# Shaping a minibinder for an oxidoreductase dimerisation domain

Our target is a pyridine nucleotide-disulphide oxidoreductase dimerisation domain-containing protein from Alphaproteobacteria.

Target sequence: MRKKKKFNYYNIPTAVFSYPNYAFVGFSEHEAKKKFTQVEVFKSTFTPLKYSMSKIKSKVFIKLIVSGKQQKIRGIHYIGENAAEIIQGFSVAVVNGLTKKQLDRTLGIHPTSAEEIVTLKNKQY

Starting minibinder: QSPRERAINYMENGWDVKVVTISARSQARDVARKFAEENKDEIEKVEVIVAPNSRDPSTYYAWIFYLAKQ

The predicted pose of the binder on its target:
Amino acid sequence: MRKKKKFNYYNIPTAVFSYPNYAFVGFSEHEAKKKFTQVEVFKSTFTPLKYSMSKIKSKVFIKLIVSGKQQKIRGIHYIGENAAEIIQGFSVAVVNGLTKKQLDRTLGIHPTSAEEIVTLKNKQY
Amino acid sequence: QSPRERAINYMENGWDVKVVTISARSQARDVARKFAEENKDEIEKVEVIVAPNSRDPSTYYAWIFYLAKQ
């Protein structure tokens, strides 16, 4: 075998156990723009449905970063409850080179906060 | 404004975040300043929020928000 084994440090899923909870896998927006071409950023801020009928305004923020013509997923960032568990699951997609088209074909589990990741349609430049 | 609301506001407005574990709240400004100096050619602005580490009460997180130069 002549190929060198590659270890991708950028795909290590990471959690910050704090208030707020935060987790991510892959590149930040700035890092991706330095490394890749045609970087696009998708964002959503929302209140989880379990809080929609209450005075509690616990928001979630999601940022999805893609690059190239194929819109390969380069990073996913999540601020809100359950961030670590959600990113652990989606890290498989990032590590395996999923595209936005493939992500968007995935049916979400309703009602969950995580389904927002597969329903992101609002591009942020 | 809560720490969550502040963090989300930064991220919505094109900022990125780097999170660093620190042993005292008073270290937050120094780690943010060091980050800004190390990246001064690429970063326009830096702000920092300190939050406790819920899994290790002897440490804290410095959330270093940064805005890249246009």
């Amino acid at each position: 075998m002549r190929k060198k084994k590659k270890f991708n440090y950028y795909n290590i899923p990471t959690a910050v156990f704090s208030y707020p909870n935060y987790a991510f896998v892959g590149f930040s927006e700035h890092e991706a723009k330095k490394k890749f071409t045609q970087v696009e950023v998708f964002k959503s801020t929302f209140t989880p449905l379990k809080y929609s009928m209450s005075k509690i305004k616990s928001k979630v923020f999601i940022k999805l970063i893609v690059s190239g013509k194929q819109q390969k997923i380069r990073g996913i960032h999540y601020i809100g409850e359950n961030a670590a568990e959600i990113i652990q699951g989606f890290s498989v997609a990032v590590v395996n080179g999923l595209t936005k088209k493939q992500l968007d074909r995935t049916l979400g589990i309703h009602p969950t906060s995580a389904e927002e990741i597969v329903t992101l349609k609002n591009k942020q430049y | 404004q809560s720490p969550r609301e502040r963090a989300i506001n930064y991220m919505e407005n094109g900022w990125d975040v780097k999170v660093v574990t620190i042993s005292a709240r008073s270290q937050a400004r120094d780690v943010a300043r060091k980050f800004a100096e190390e990246n001064k050619d690429e970063i326009e602005k830096v702000e920092v929020i300190v939050a406790p580490n819920s899994r290790d009460p002897s440490t804290y997180y410095a959330w270093i928000f940064y805005l890249a130069k246009q």

Every structure here, and every gain, loss or tie in binding, is computed rather than measured.

## 1. Positions 2, 4, 54 and 66

We begin with p.Ser2Asn/p.Arg4Gln/p.Ser54Gln/p.Tyr66Trp: a probable improvement. In the binder's first helix, Gln4 trades arginine's hydrogen bond to target Ser58 for one to the Lys59 backbone, and reaches beyond Pro20 to Tyr19 and Ile79. Binder Asn2 also meets target Tyr19, while Gln54, in a loop, settles against target Phe17 and Ser18. Binder Trp66 keeps target His30 but loses the bond to Ser28. Broader packing may explain the gain, though we cannot credit any single change. This becomes the working design.

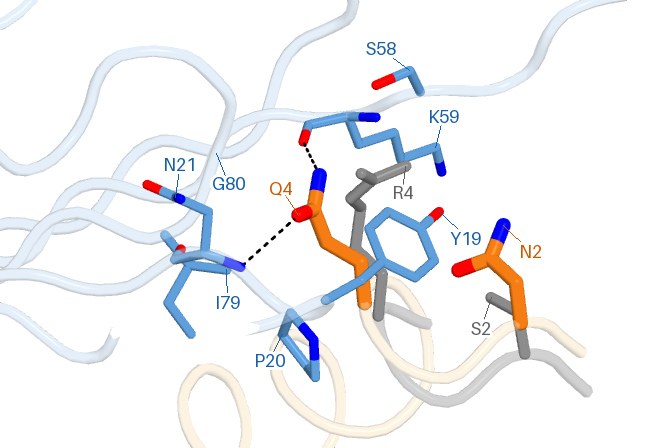
Here are p.Arg4Gln and p.Ser2Asn near target Tyr19, Pro20, Lys59 and Ile79, with old side chains gray, new ones orange and target residues blue. Each close-up shows one of several predicted models, with close polar atoms joined by dashes; the text counts only contacts that most of the models share.

## 2. Positions 5, 12, 55 and 66

If the binder undergoes p.Glu5Asp/p.Glu12Asp/p.Arg55Asp/p.Trp66Tyr, its complex is predicted to form less readily. The shorter Asp12, in the first helix, keeps its hydrogen bonds but no longer rests against target Thr45, and binder Met11 loses target Ile79. Binder Tyr66 recovers its bond to target Ser28, while positions 5 and 55 look much as before. Thinner helix packing is a possible cause, and we keep the working design.

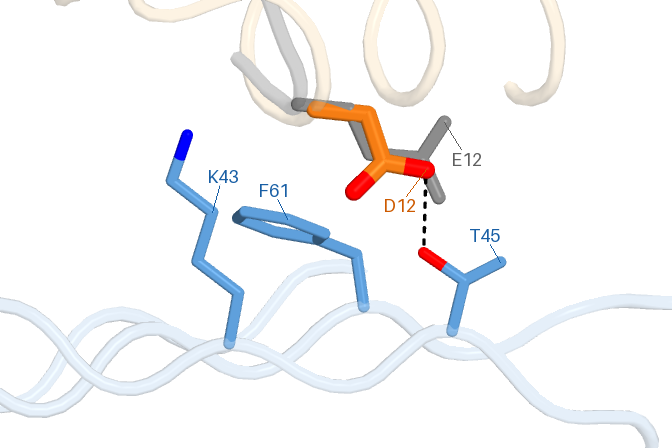
We see p.Glu12Asp with target Lys43, Thr45 and Phe61.

## 3. Positions 4, 7, 11 and 55

Here's what p.Gln4Lys/p.Ala7Gln/p.Met11Ile/p.Arg55Asn does: it sharply lowers predicted affinity. Look at the first helix. Binder Lys4 retains only target Tyr19, and the branched Ile11 loses methionine's contacts with target His77 and Lys63. Binder Gln7 still meets target Pro20, and Asn55 still meets Phe17. The helix probably fits less well, and none of this goes forward.

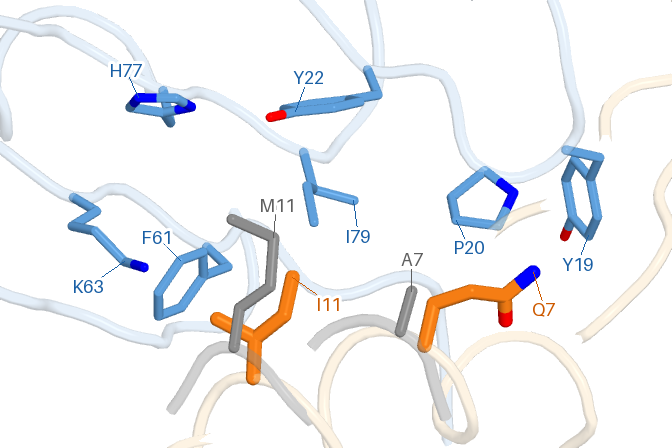
This is p.Met11Ile and p.Ala7Gln near target Pro20, Phe61, His77 and Ile79.

## 4. Position 42

Next comes the p.Glu42Trp variant, whose predicted binding is weaker than the working design's. Glutamate, in the binder's second helix, forms a salt bridge with target Lys34; uncharged tryptophan only grazes that lysine. Binder Met11 also loses contacts. The charge pair seems worth more than bulk, so glutamate stays.

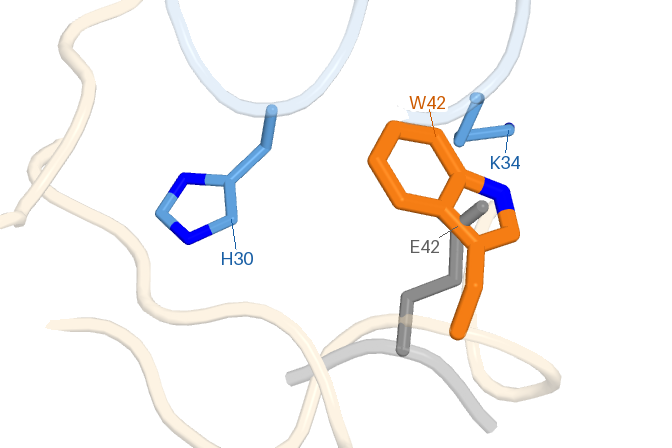
Here p.Glu42Trp appears beside target His30 and Lys34.

## 5. Position 61

With p.Tyr61Leu, the binder is expected to underperform the working design. Tyrosine, on the third strand, lies across target Val16, Phe17 and Ser18, which leucine hardly reaches. Binder Val19 also loses target Tyr22. Being hydrophobic is apparently not enough, and we keep tyrosine.

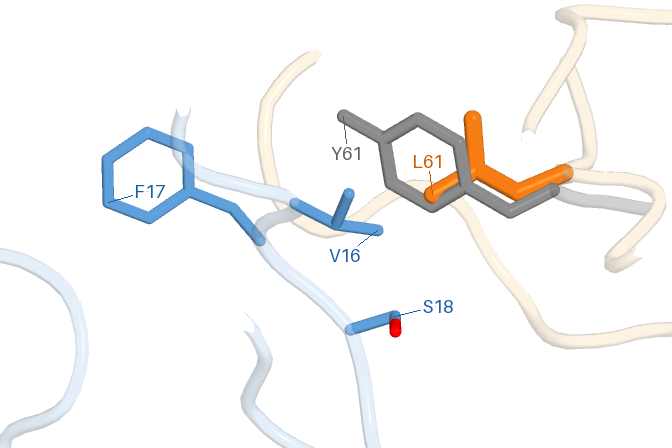
We see p.Tyr61Leu against target Val16, Phe17 and Ser18.

## 6. Positions 17 and 49

Now p.Val17Pro/p.Ile49Leu: a probable improvement. Proline, in the binder's first strand, touches target Tyr22 as valine did. Leu49, in the second strand, brushes target Pro20, where isoleucine had no steady contact. Meanwhile, binder Met11 gains target Tyr22, and binder Gly14 makes a backbone hydrogen bond to target His30. Proline's rigid ring may help position its neighbours, but the changes arrive together. Both enter the working design.

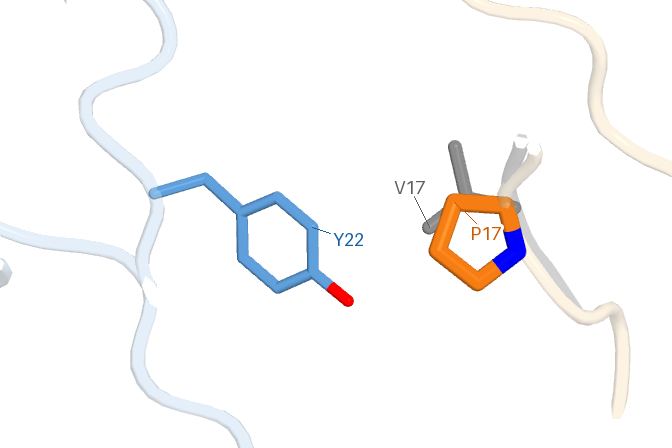
This is p.Val17Pro beside target Tyr22.

## 7. Positions 17 and 68

Given p.Pro17Trp/p.Ala68Val, the modelled complex forms far less readily. Binder Trp17 looks impressive, hydrogen-bonding to target Tyr22 and reaching Phe61, Lys63, His77 and Ile79. But binder Met11 already uses that patch, so crowding is plausible. Binder Pro3 and Ala7 lose target Pro20, and Val68, on the third strand, gives up alanine's backbone bond to target His30. We leave both changes behind.

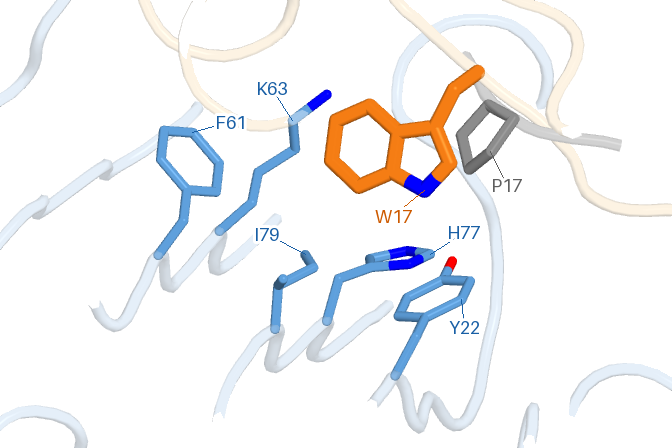
Here is p.Pro17Trp among target Tyr22, Phe61, Lys63, His77 and Ile79.

## 8. Position 63

What does p.Trp63Phe do? It raises predicted affinity. This third-strand residue loses a hydrogen bond to target Ser18 but still covers Val16, Pro20 and Tyr22. Binder Leu49 now sits firmly against target Pro20, and binder Glu12 against target Thr45. The smaller ring seems to let its neighbours settle on this largely nonpolar surface. Phe63 joins the working design.

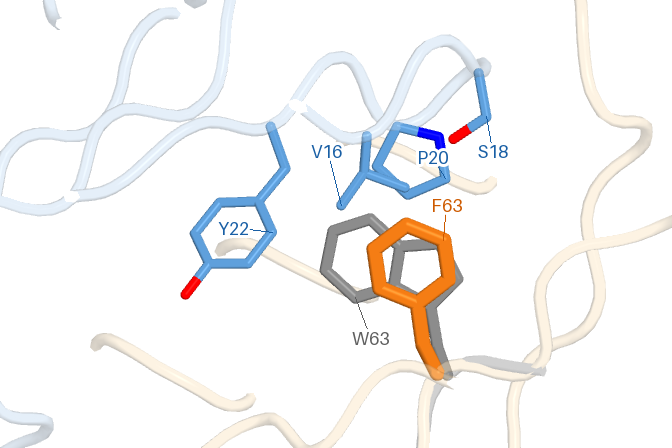
We see p.Trp63Phe with target Val16, Ser18, Pro20 and Tyr22.

## 9. Positions 11 and 55

For the p.Met11Tyr/p.Arg55Trp variant, computed binding is much weaker than the working design's. Binder Tyr11 keeps methionine's partners and adds hydrogen bonds to target Tyr22 and His77, while Trp55 still touches target Phe17. Binder Asp16 loses target Glu29, but the contacts hardly explain so large a drop. Perhaps a rigid ring fits less comfortably than flexible methionine. Neither change is kept.

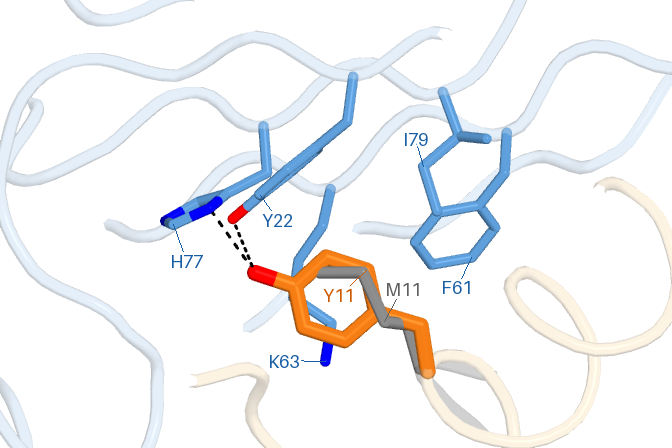
This is p.Met11Tyr among target Tyr22, Phe61, His77 and Ile79.

## 10. Positions 8 and 11

Carrying p.Ile8Leu/p.Met11Ala, the binder is predicted to fall far behind the working design. Leu8, in the first helix, preserves isoleucine's contacts with target Lys59, Phe61 and Ile79. Binder Ala11 keeps only target Phe61, abandoning Tyr22, Lys63, His77 and Ile79. That unfilled space is the likelier culprit, and we drop the pair.

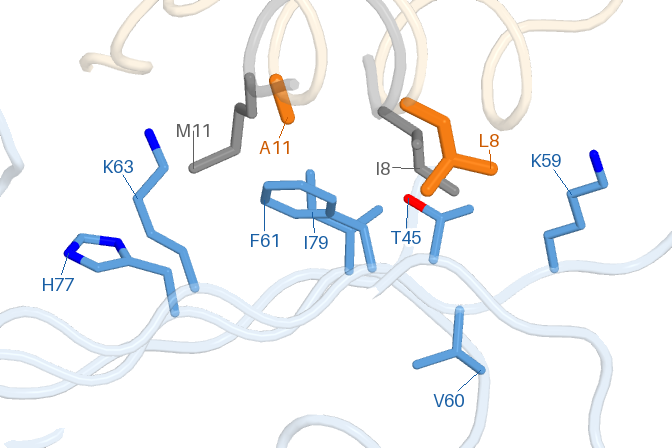
Here are p.Met11Ala and p.Ile8Leu near target Lys59, Phe61, His77 and Ile79.

## 11. Positions 55 and 61

Take p.Arg55Asn/p.Tyr61Lys: a probable wash. Binder Asn55 maintains the loop's contact with target Phe17. Binder Lys61 loses that residue but holds target Val16 and Ser18, perhaps because its long chain reaches where leucine's could not. A ring at 61 therefore seems dispensable, at least in this pairing. The working design stands.

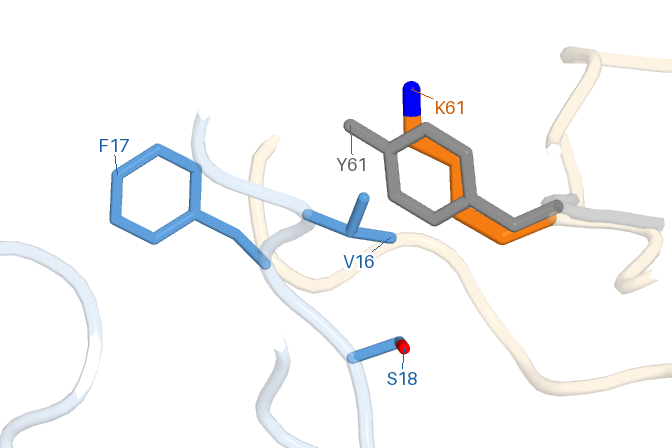
We see p.Tyr61Lys beside target Val16, Phe17 and Ser18.

## 12. Positions 7 and 42

Should the binder acquire p.Ala7Lys/p.Glu42Met, we expect its complex to form much less readily. Binder Lys7 swaps alanine's contact with target Pro20 for a hydrogen bond to the Tyr19 backbone, and binder residues 2 to 4 all lose their packing against that tyrosine. Binder Met42 cannot form the salt bridge with target Lys34. Both helices may suffer, and neither change survives.

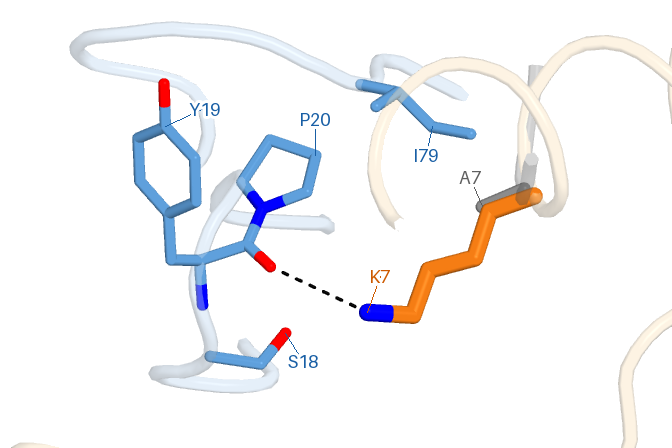
This is p.Ala7Lys near target Tyr19, Pro20 and Ile79.

## 13. Positions 16 and 49

The effect of p.Asp16Asn/p.Leu49Gln is to lower predicted affinity. Asp16, on the binder's first strand, sits near target Glu29, so removing its charge might seem helpful. Yet aspartate hydrogen-bonds to target Ser28 and the backbone of Glu29 and His30, whereas asparagine only skims His30. Polar Gln49 also loosens the binder's contact with target Pro20. Either loss could matter, so we keep both existing residues.

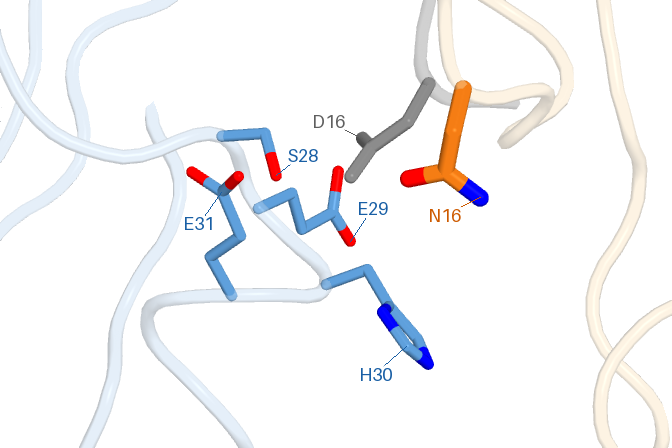
Here is p.Asp16Asn beside target Ser28, Glu29 and His30.

## 14. Positions 2 and 55

We turn to the p.Asn2Thr/p.Arg55Gln variant, whose predicted binding is on par with the working design's. Binder Thr2 still leans on target Tyr19, without asparagine's hydrogen bond, and Gln55 still touches target Phe17. These loop positions appear to tolerate other polar residues. The working design is unchanged.

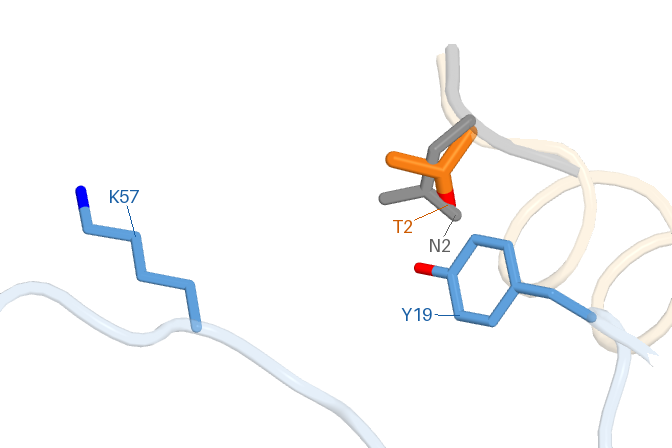
We see p.Asn2Thr with target Tyr19 and Lys57.

## 15. Positions 4, 5, 14 and 17

With p.Gln4Leu/p.Glu5Gln/p.Gly14Tyr/p.Pro17Leu, the modelled binder trails the working design. Binder Leu4 cannot make glutamine's hydrogen bonds to the backbone of target Asn21 and Lys59. Tyr14, in a binder loop, finds target Tyr125 but loses glycine's backbone bond to His30. Binder Gln5 remains marginal, and Leu17 still meets target Tyr22. The missing bonds may account for the decline, and we set this variant aside.

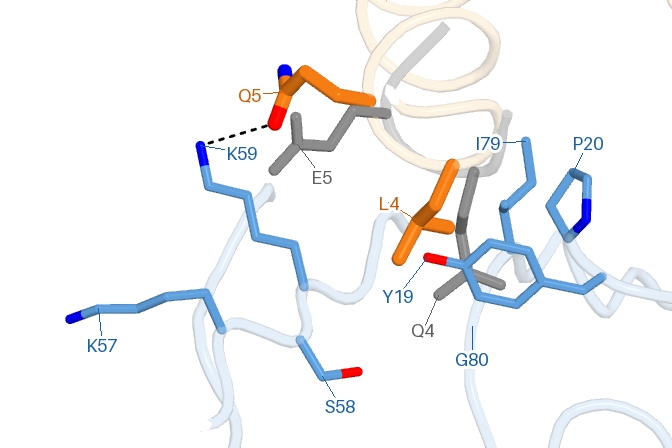
These are p.Gln4Leu and p.Glu5Gln near target Tyr19, Pro20, Lys57 and Lys59.

## 16. Positions 17 and 61

Consider p.Pro17Phe/p.Tyr61His: a probable impairment, and a large one. Binder His61 keeps the same target partners as the tolerated lysine, Val16 and Ser18. Binder Phe17 still touches target Tyr22, but Met11 loses that residue along with target Lys63 and His77. This points tentatively to crowding from position 17. We keep neither change.

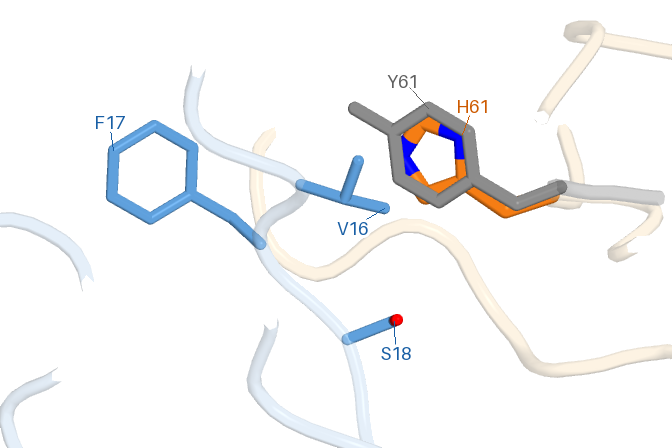
Here is p.Tyr61His beside target Val16, Phe17 and Ser18.

## 17. Position 7

If the binder takes on p.Ala7His, its complex is predicted to form far less readily. Histidine touches target Pro20 as alanine does, but binder Asn2 and Gln4 slip off target Tyr19, and Gln4 loses its bond to the target's Asn21 backbone. New contacts with target Lys57 and Lys59 suggest a displaced helix tip. This lone change implies there is little room here, so alanine stays.

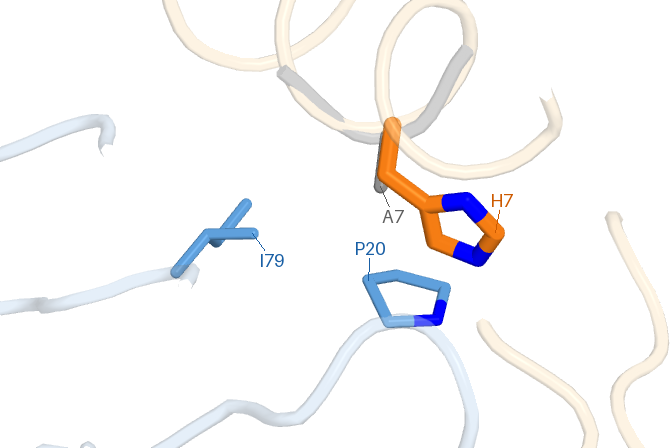
We see p.Ala7His with target Pro20 and Ile79.

## 18. Positions 16, 42, 52 and 63

Here's what p.Asp16His/p.Glu42Gln/p.Pro52Leu/p.Phe63Leu does: it greatly lowers computed affinity. Binder His16 loses aspartate's hydrogen bonds, and Gln42 trades the salt bridge with target Lys34 for a bond to His30. Binder Leu63 retains target Pro20 but not Val16 or Tyr22, while Leu52 stays peripheral. With so much disturbed, we cannot assign the blame, and the working design stands.

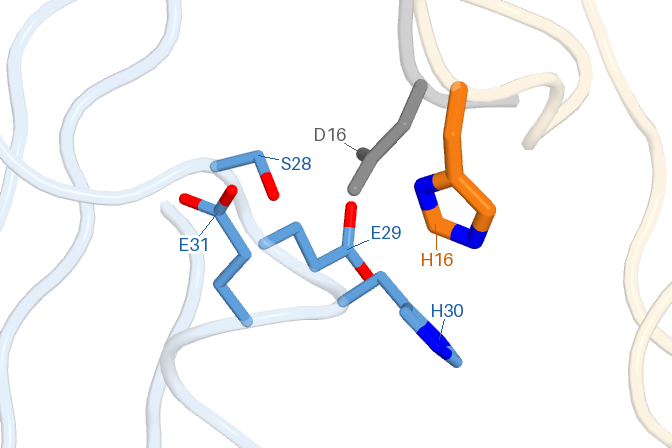
This is p.Asp16His beside target Ser28, Glu29 and His30.

## What this target wants

Our best design comes from variant 8 and carries p.Ser2Asn/p.Arg4Gln/p.Val17Pro/p.Ile49Leu/p.Ser54Gln/p.Trp63Phe/p.Tyr66Trp. It is predicted to bind far better than the starting design, with a confidently modelled interface.

Final sequence: QNPQERAINYMENGWDPKVVTISARSQARDVARKFAEENKDEIEKVEVLVAPNQRDPSTYYAFIFWLAKQ

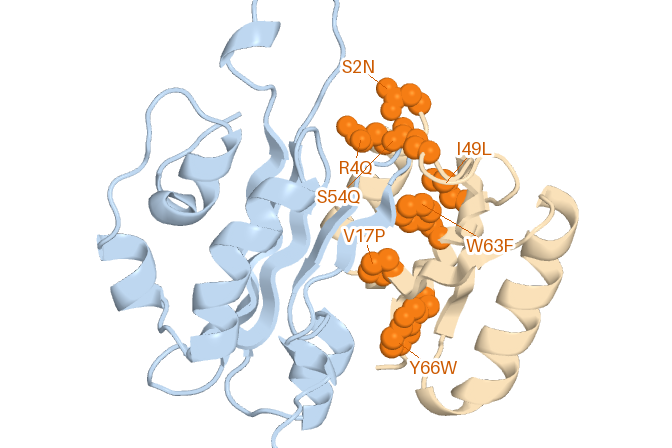
The whole final complex has the target pale blue, the binder pale orange, and side chains that differ from the start as orange spheres.

Along the binder's first helix, the predictions favor glutamine at 4 to bond with the target backbone, tiny alanine at 7 against target Pro20, and flexible methionine at 11 among target Tyr22, Phe61, His77 and Ile79. Binder Ile8 and Glu12 flank it on target Phe61.

On the binder's sheet, they favor compact proline at 17, leucine at 49 and phenylalanine at 63, covering target Val16, Pro20 and Tyr22 between them. Binder position 61 seems to need enough reach for target Val16 and Ser18. For polar anchors, they favor binder Asp16 at target Ser28 to His30, and binder Glu42 opposite target Lys34. Binder positions 2 and 55 allow some freedom.

They argue against enlarging binder residues 7 or 17, replacing Met11, or neutralizing Asp16 or Glu42, though much of that evidence comes from combined changes. Extra contacts at one residue are a poor guide when its neighbours lose theirs.